Biochemist: What surface of the target does this binder cover?

Structural biologist: Mostly strands and neighbouring loops of a UPF0311 protein from Colletotrichum, possibly just one domain of it. The partner is a 78-residue helical minibinder. All the structures and binding changes here come from computation, not measurement.

Biochemist: The target sequence is: MLPSNIFNLATAGLLSSFAAVANAVPTHKDAGPLVPNAELLFQLKMTLGQSVNFGVGPRGNRFSDPITGGSFEGPKLTGVVLPVGADWGLLDARGQFEAITLFQFQTNDGANIFVRAEGPAPNGKGILYLTLETGVDAYYWVNQLMIVGVTNVERDQGFVTIDAWVLSRADAD

The starting binder is: QRAVVSASPVIRQLRALYESGDPEFAEWFFNAYERYAAAREAALEEQLEDDPDDPSIRRQLEEIRELRAALEEFRRER

Structure prediction before any mutation:
Amino acid sequence: MLPSNIFNLATAGLLSSFAAVANAVPTHKDAGPLVPNAELLFQLKMTLGQSVNFGVGPRGNRFSDPITGGSFEGPKLTGVVLPVGADWGLLDARGQFEAITLFQFQTNDGANIFVRAEGPAPNGKGILYLTLETGVDAYYWVNQLMIVGVTNVERDQGFVTIDAWVLSRADAD
Amino acid sequence: QRAVVSASPVIRQLRALYESGDPEFAEWFFNAYERYAAAREAALEEQLEDDPDDPSIRRQLEEIRELRAALEEFRRER
């Protein structure tokens, strides 16, 4: 009986379900592309006011939804949405929606943070690019973050939710 | 120097959320503003001890106390 026949059939009974799995795991993890890490920064819920429709201009149908309040809650960042700002959304000639939202946070300890959110949100569901900006020392660390927001627009109910995630390199500590 | 959230727009939003929205979302919104208002009041009271004559701190403290009172009244009406 040749050992090569046993090794060729080594996975038929015992090995086929276990050895193939063991061999695949170490090499595939080391060889794959770098996958970014994502950590939750905050969950946001905010309310919208009366829309303004600017009609179909050269870039498409522009409108605005004022932001009237809300709250954000996360492990290091919690507070309310100030009632200043809007989404100046665009519905392009192909019916694709793009958000351009500028608004403001105030933390529970009184720090003001400027927020920009932009990107495609087809059918009110998008992943937006977010930036946070402040000069307050305790929150200065937000200026350096690469943030994506998983966004749901519930315009019929007059609110928006955003789950904000900080992206980082998989090889960073 | 830093403003606080005023009572009137918050109460208008809470009423709208309860009338046409999800009551669970409205309750979450209420609790978020209650926590915010309590935290801001405590911080402003501490700041006032350090600078008792600052009219901006006094105005903000008055406004946040008005928000807290309005939230309390809104809860009683429910």

For the first step, would binder Arg2 to Tyr, Gln13 to His and Tyr33 to Leu be a gain or a loss?

Structural biologist: A large predicted loss. Tyr33, on the second helix, normally hydrogen-bonds to the target's Gly70 backbone and rests against Val80, while Arg2 and Gln13 only graze the surface. Leucine cannot make that bond, a plausible cause, but the variant cannot be placed reliably and no substitution is isolated.

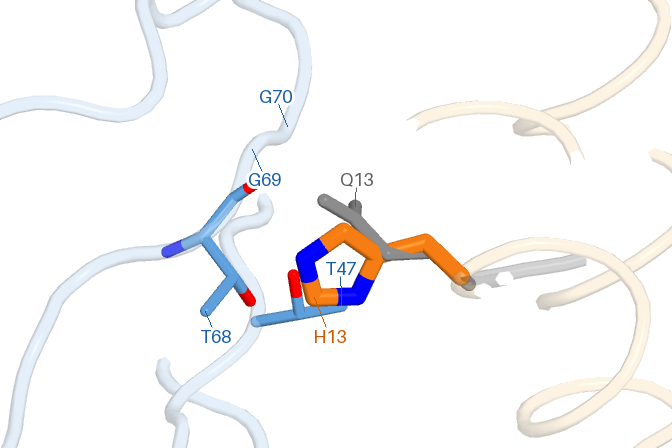
Gln13 to His, overlaid on the earlier pose near target Thr47 and Thr68, with the old side chain gray, the new one orange and target residues blue. Here and below, any dashes link polar atoms that lie close in one sampled model; the text goes by what most predictions agree on, which may be fewer bonds.

Biochemist: If the starting design acquires Phe25 to Ile and Phe29 to Ser, which way does binding move?

Structural biologist: Downward, the prediction says. On the second helix, Phe25 lies against target Lys45 and Phe159, and Phe29 against Thr47 and Gly70. No dependable pose emerges without them. Glycine leaves a flat patch that suits a ring, and serine may be too small to cover it.

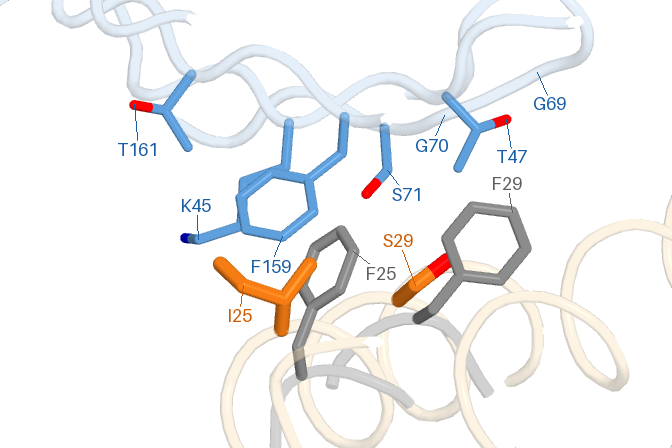
Phe25 to Ile and Phe29 to Ser near target Lys45, Thr47, Gly70 and Phe159.

Biochemist: Is the variant with Gln13 to Asn and Phe25 to Gln a weaker or stronger partner?

Structural biologist: Much stronger, as modelled, so it becomes the working design. Asn13, on the first helix, hydrogen-bonds to target Thr47 and Thr68, which glutamine only brushed. The shorter amide seems to meet their hydroxyls better. Gln25 keeps Phe159 but leaves Lys45. Elsewhere, binder Pro9 gains contact with Pro83, and binder Arg35 loses its salt bridge to Glu73. The substitutions share the credit.

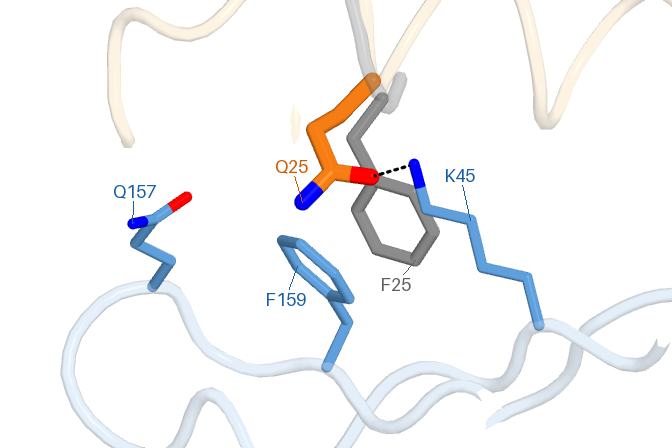
Phe25 to Gln near target Lys45, Gln157 and Phe159, with the old binder overlaid on the new pose.

Biochemist: How do Tyr36 to Leu and Ala39 to Leu affect recognition?

Structural biologist: Predicted recognition suffers badly, leaving no trustworthy pose. Further along the second helix, Tyr36 lies against target Val80 and hydrogen-bonds to Gln106, while Ala39 meets Asn108. Losing both ring and hydroxyl probably hurts, though a bulky Leu39 could contribute.

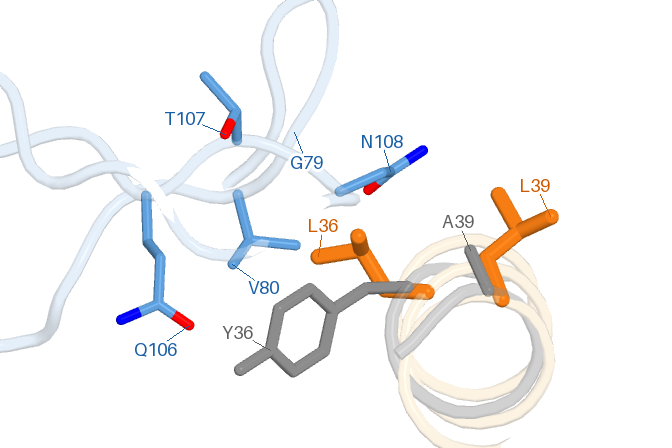
Tyr36 to Leu and Ala39 to Leu, overlaid on the earlier pose near target Val80, Gln106 and Asn108.

Biochemist: Suppose Ala3 to Ser and Phe74 to Val are introduced. What happens to binding?

Structural biologist: It is expected to improve, and both are carried forward. Ser3, in the N-terminal loop, keeps alanine's backbone hydrogen bond to target Gln106, and binder Val5 now touches Leu82. Position 74, on the third helix, has no lasting target contact either way. The contacts do little to explain the gain.

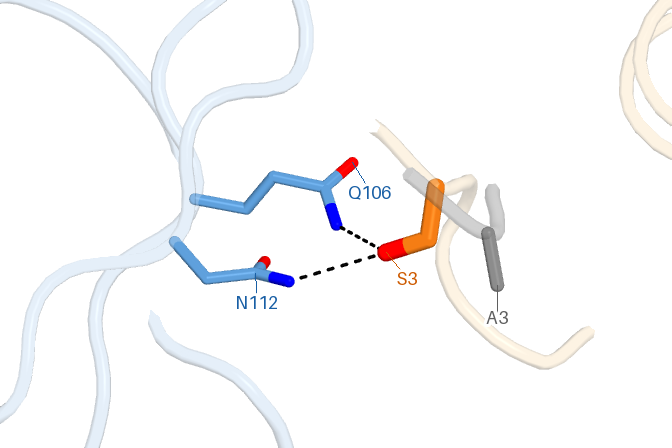
Ala3 to Ser near target Gln106 and Asn112.

Biochemist: Would Ala32 to Ser with Glu62 to Ala be a gain or a loss?

Structural biologist: Neither, by prediction, so they are not kept. Ala32, on the second helix, skims target Ser71 and Val80, whereas serine hydrogen-bonds to Ser71. That bond may only repay the cost of displacing water. Position 62, on the third helix, stays out of the interface.

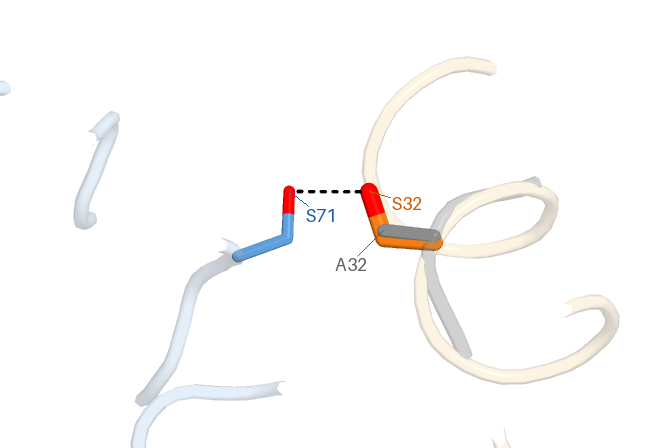
Ala32 to Ser beside target Ser71.

Biochemist: If the working design acquires Arg2 to Asn, Arg35 to Lys and Ala39 to Val, where does binding go?

Structural biologist: Probably nowhere; the prediction stays flat, and the working design stands. Arg2 hydrogen-bonds to the target's Asp109 backbone and touches Gly110, whereas asparagine only grazes Asn112. Lys35 drops a marginal contact with Glu73, and Val39 meets Asn108 as alanine does. These positions appear fairly tolerant.

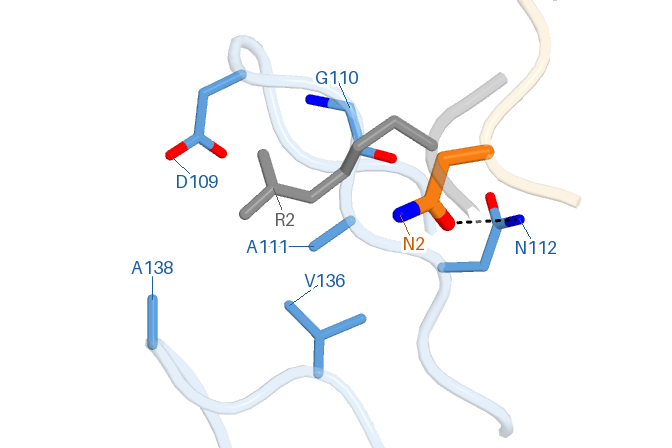
Arg2 to Asn near target Asp109, Gly110 and Asn112.

Biochemist: Do Asn13 to Leu and Arg35 to Ile make a weaker or stronger partner?

Structural biologist: Far weaker, it appears from the prediction, with no credible pose. Leucine is about asparagine's size but cannot make its side-chain hydrogen bonds to target Thr47 and Thr68. Since Arg35 hardly reaches Glu73, I suspect position 13.

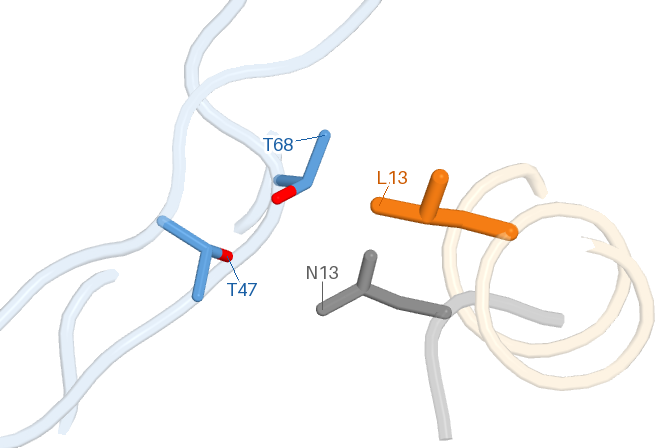
Asn13 to Leu near target Thr47 and Thr68.

Biochemist: What do Arg2 to Ser and Trp28 to Phe do to recognition?

Structural biologist: Modelled recognition suffers greatly. Trp28, on the second helix, spans target Lys45, Thr47 and Gly70. The smaller ring keeps only Lys45, and binder Phe29 leaves Gly69 for that same patch. Ser2 loses arginine's contacts, but Asn2 loses them without apparent cost, which points toward the missing indole.

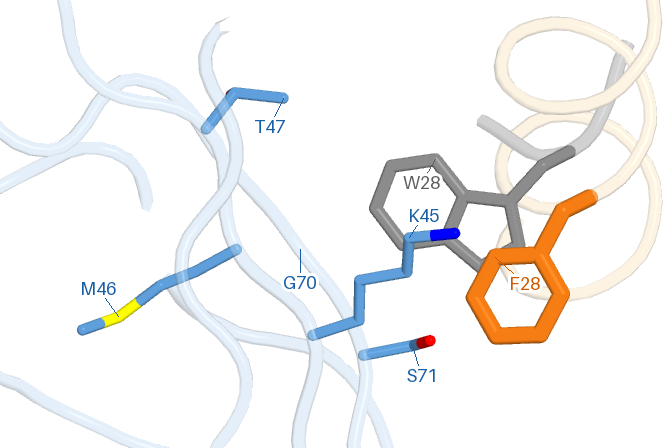
Trp28 to Phe near target Lys45, Thr47 and Gly70.

Biochemist: Suppose we introduce Phe29 to His and Ala32 to Thr?

Structural biologist: Binding is predicted to weaken sharply. Phe29 rests on target Gly69, while the more polar histidine only skims Thr47 and Thr68. Thr32 presses against Ser71 without the hydrogen bond serine can make. Binder Ser3 also loses its bond to Gln106, and Asn13 bonds to the Thr68 backbone instead of the hydroxyls. Either substitution might unsettle the fit.

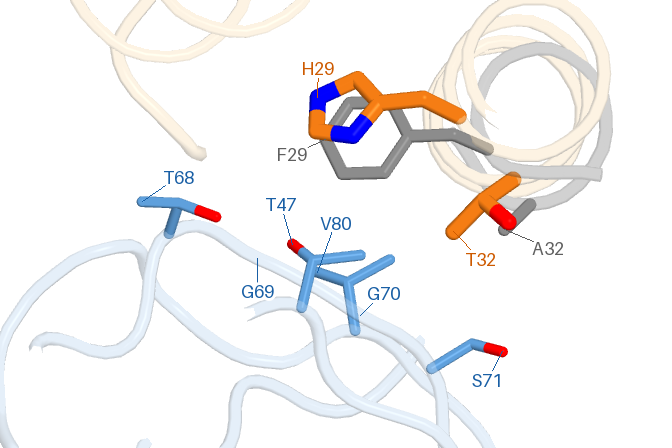
Phe29 to His and Ala32 to Thr near target Thr68, Gly69 and Ser71.

Biochemist: Are Asn13 to Ser and Leu17 to Tyr a gain or a loss?

Structural biologist: A large computed loss. Ser13 bonds to the target's Thr68 backbone but lacks asparagine's packing there and its bond to Thr47. Tyr17, also on the first helix, touches Thr47 as leucine does. Serine may be too short, or tyrosine too bulky.

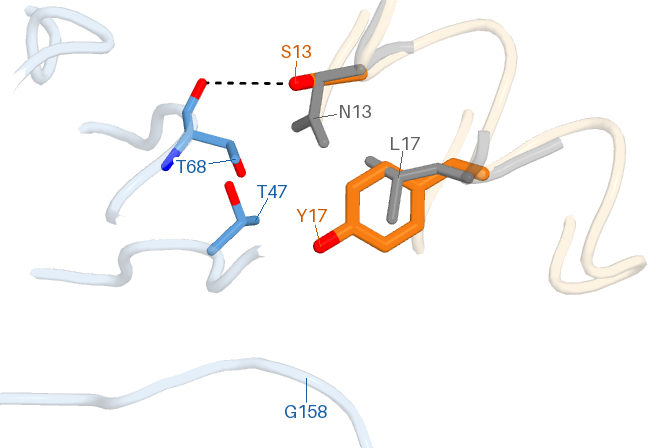
Asn13 to Ser and Leu17 to Tyr near target Thr47 and Thr68.

Biochemist: With Asp22 to Arg, Ala26 to Gly and Ala32 to Ser, which direction does binding move?

Structural biologist: Upward, the prediction says, and all three join the working design. Asp22, in the loop before the second helix, has no lasting contact. The longer arginine hydrogen-bonds to the target's Asp156 backbone and lies against Gln157. Ser32 again bonds to Ser71, and position 26 stays clear of the target. Binder Arg2 gains packing with Asp109 and Val136, while Asn13 trades Thr47 for the Thr68 backbone. Given the earlier flat result with Ser32, Arg22 is a likely contributor, though it is not isolated.

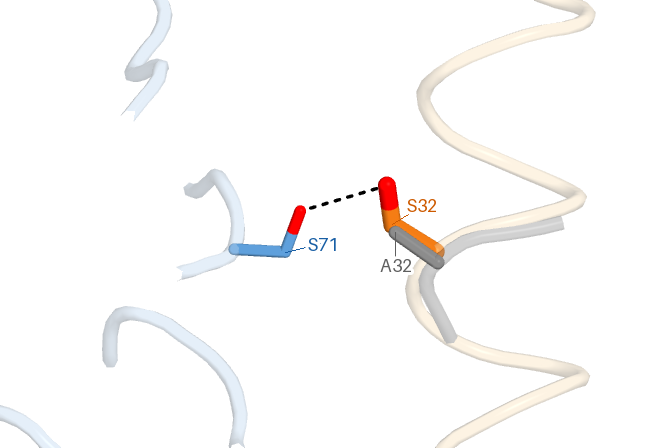
Ala32 to Ser next to target Ser71.

Biochemist: Is the variant with Arg2 to Asn, Trp28 to Phe and Phe29 to Leu weaker or stronger?

Structural biologist: Weaker, as modelled. Asn2 keeps the bond to the target's Asp109 backbone but loses arginine's salt bridge and some packing. Phe28 retains tryptophan's partners this time and adds Phe159, and Leu29 still meets Gly69. However, binder Tyr33 loses its bond to Gly70, and Tyr36 leaves Asn108, so the smaller side chains may seat the helix less well.

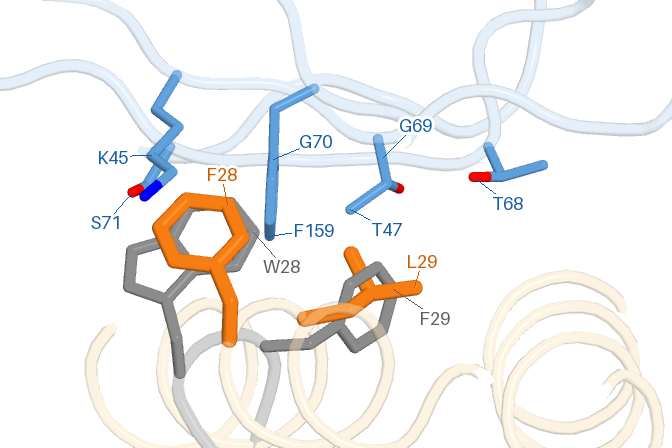
Trp28 to Phe and Phe29 to Leu near target Lys45, Thr47, Gly69 and Gly70.

Biochemist: How is recognition affected by Gln1 to Arg, Arg2 to Lys and Gln25 to Tyr?

Structural biologist: It looks essentially the same in the prediction, so none is kept. Gln1 only brushes the target, and neither Arg1 nor Lys2 holds a contact, so the Asp109 salt bridge goes. Tyr25 swaps a hydrogen bond to the target's Gln157 backbone for packing against Phe159. Binder Ser3 loses its Gly110 and Asn112 bonds, while Asn13 regains the threonine hydroxyls. These changes may cancel.

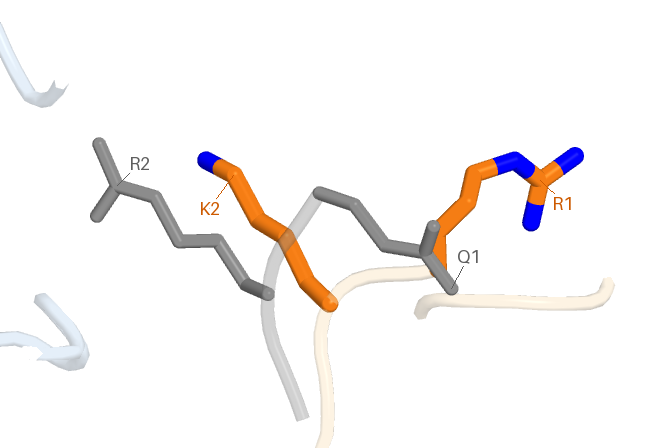
Gln1 to Arg and Arg2 to Lys, with the old binder overlaid on the new pose and no target residue near enough to draw.

Biochemist: Suppose Ser3 to Ala, Val5 to Asp and Asn13 to Val are introduced. What happens?

Structural biologist: Binding is expected to fall steeply. The pose shifts, and Ala3 lacks serine's hydrogen bonds to target Gln106, Gly110 and Asn112. Asp5 puts a charge where valine skimmed the hydrophobic Val80 and Leu82, and makes no lasting contact. Val13 touches Thr68 without hydrogen-bonding, and binder Arg2 lets go of Asp109. Any of the substitutions could be responsible.

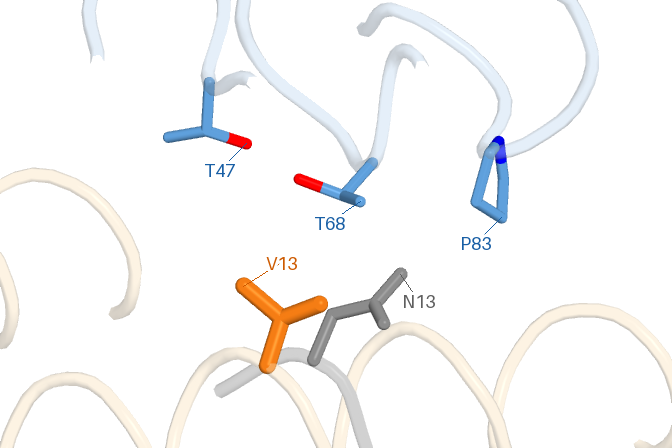
Asn13 to Val near target Thr47, Thr68 and Pro83.

Biochemist: Which design is best overall?

Structural biologist: The one carrying Ser3, Asn13, Arg22, Gln25, Gly26, Ser32 and Val74. Its interface is modelled with confidence, and it is predicted to bind far better than the start.

Its sequence is: QRSVVSASPVIRNLRALYESGRPEQGEWFFNSYERYAAAREAALEEQLEDDPDDPSIRRQLEEIRELRAALEEVRRER

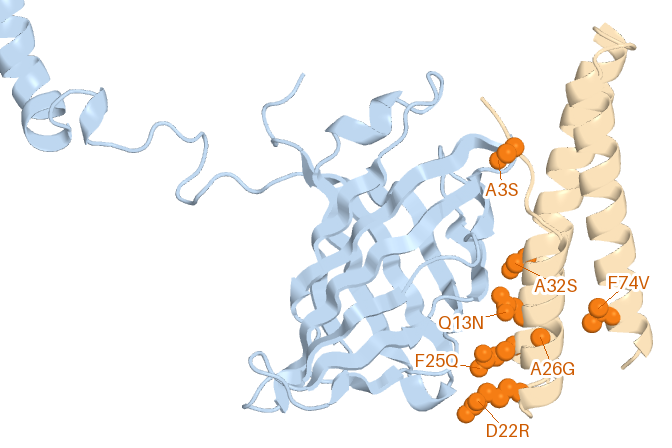
The final complex, with the target pale blue, the binder pale orange and side chains that differ from the start as orange spheres.

Biochemist: So what does this target want from a binder?

Structural biologist: The predictions favor aromatic residues along the binder's second helix: Trp28 and Phe29 over target Lys45, Thr47, Gly69 and Gly70, and Tyr33 and Tyr36 around Val80, bonding to the Gly70 backbone and Gln106 respectively. Around these, they favor well-placed polar groups: binder Asn13 at Thr68, Ser3 at Gln106 and Asn112, and Arg22 at Asp156, with Ser32 comfortable beside Ser71. Binder positions 2, 25, 35 and 39 allow some variation. Although the substitutions always come in groups, the predictions argue against shrinking the aromatics at 28, 29, 33 and 36, or replacing Asn13 with a hydrophobic or smaller side chain.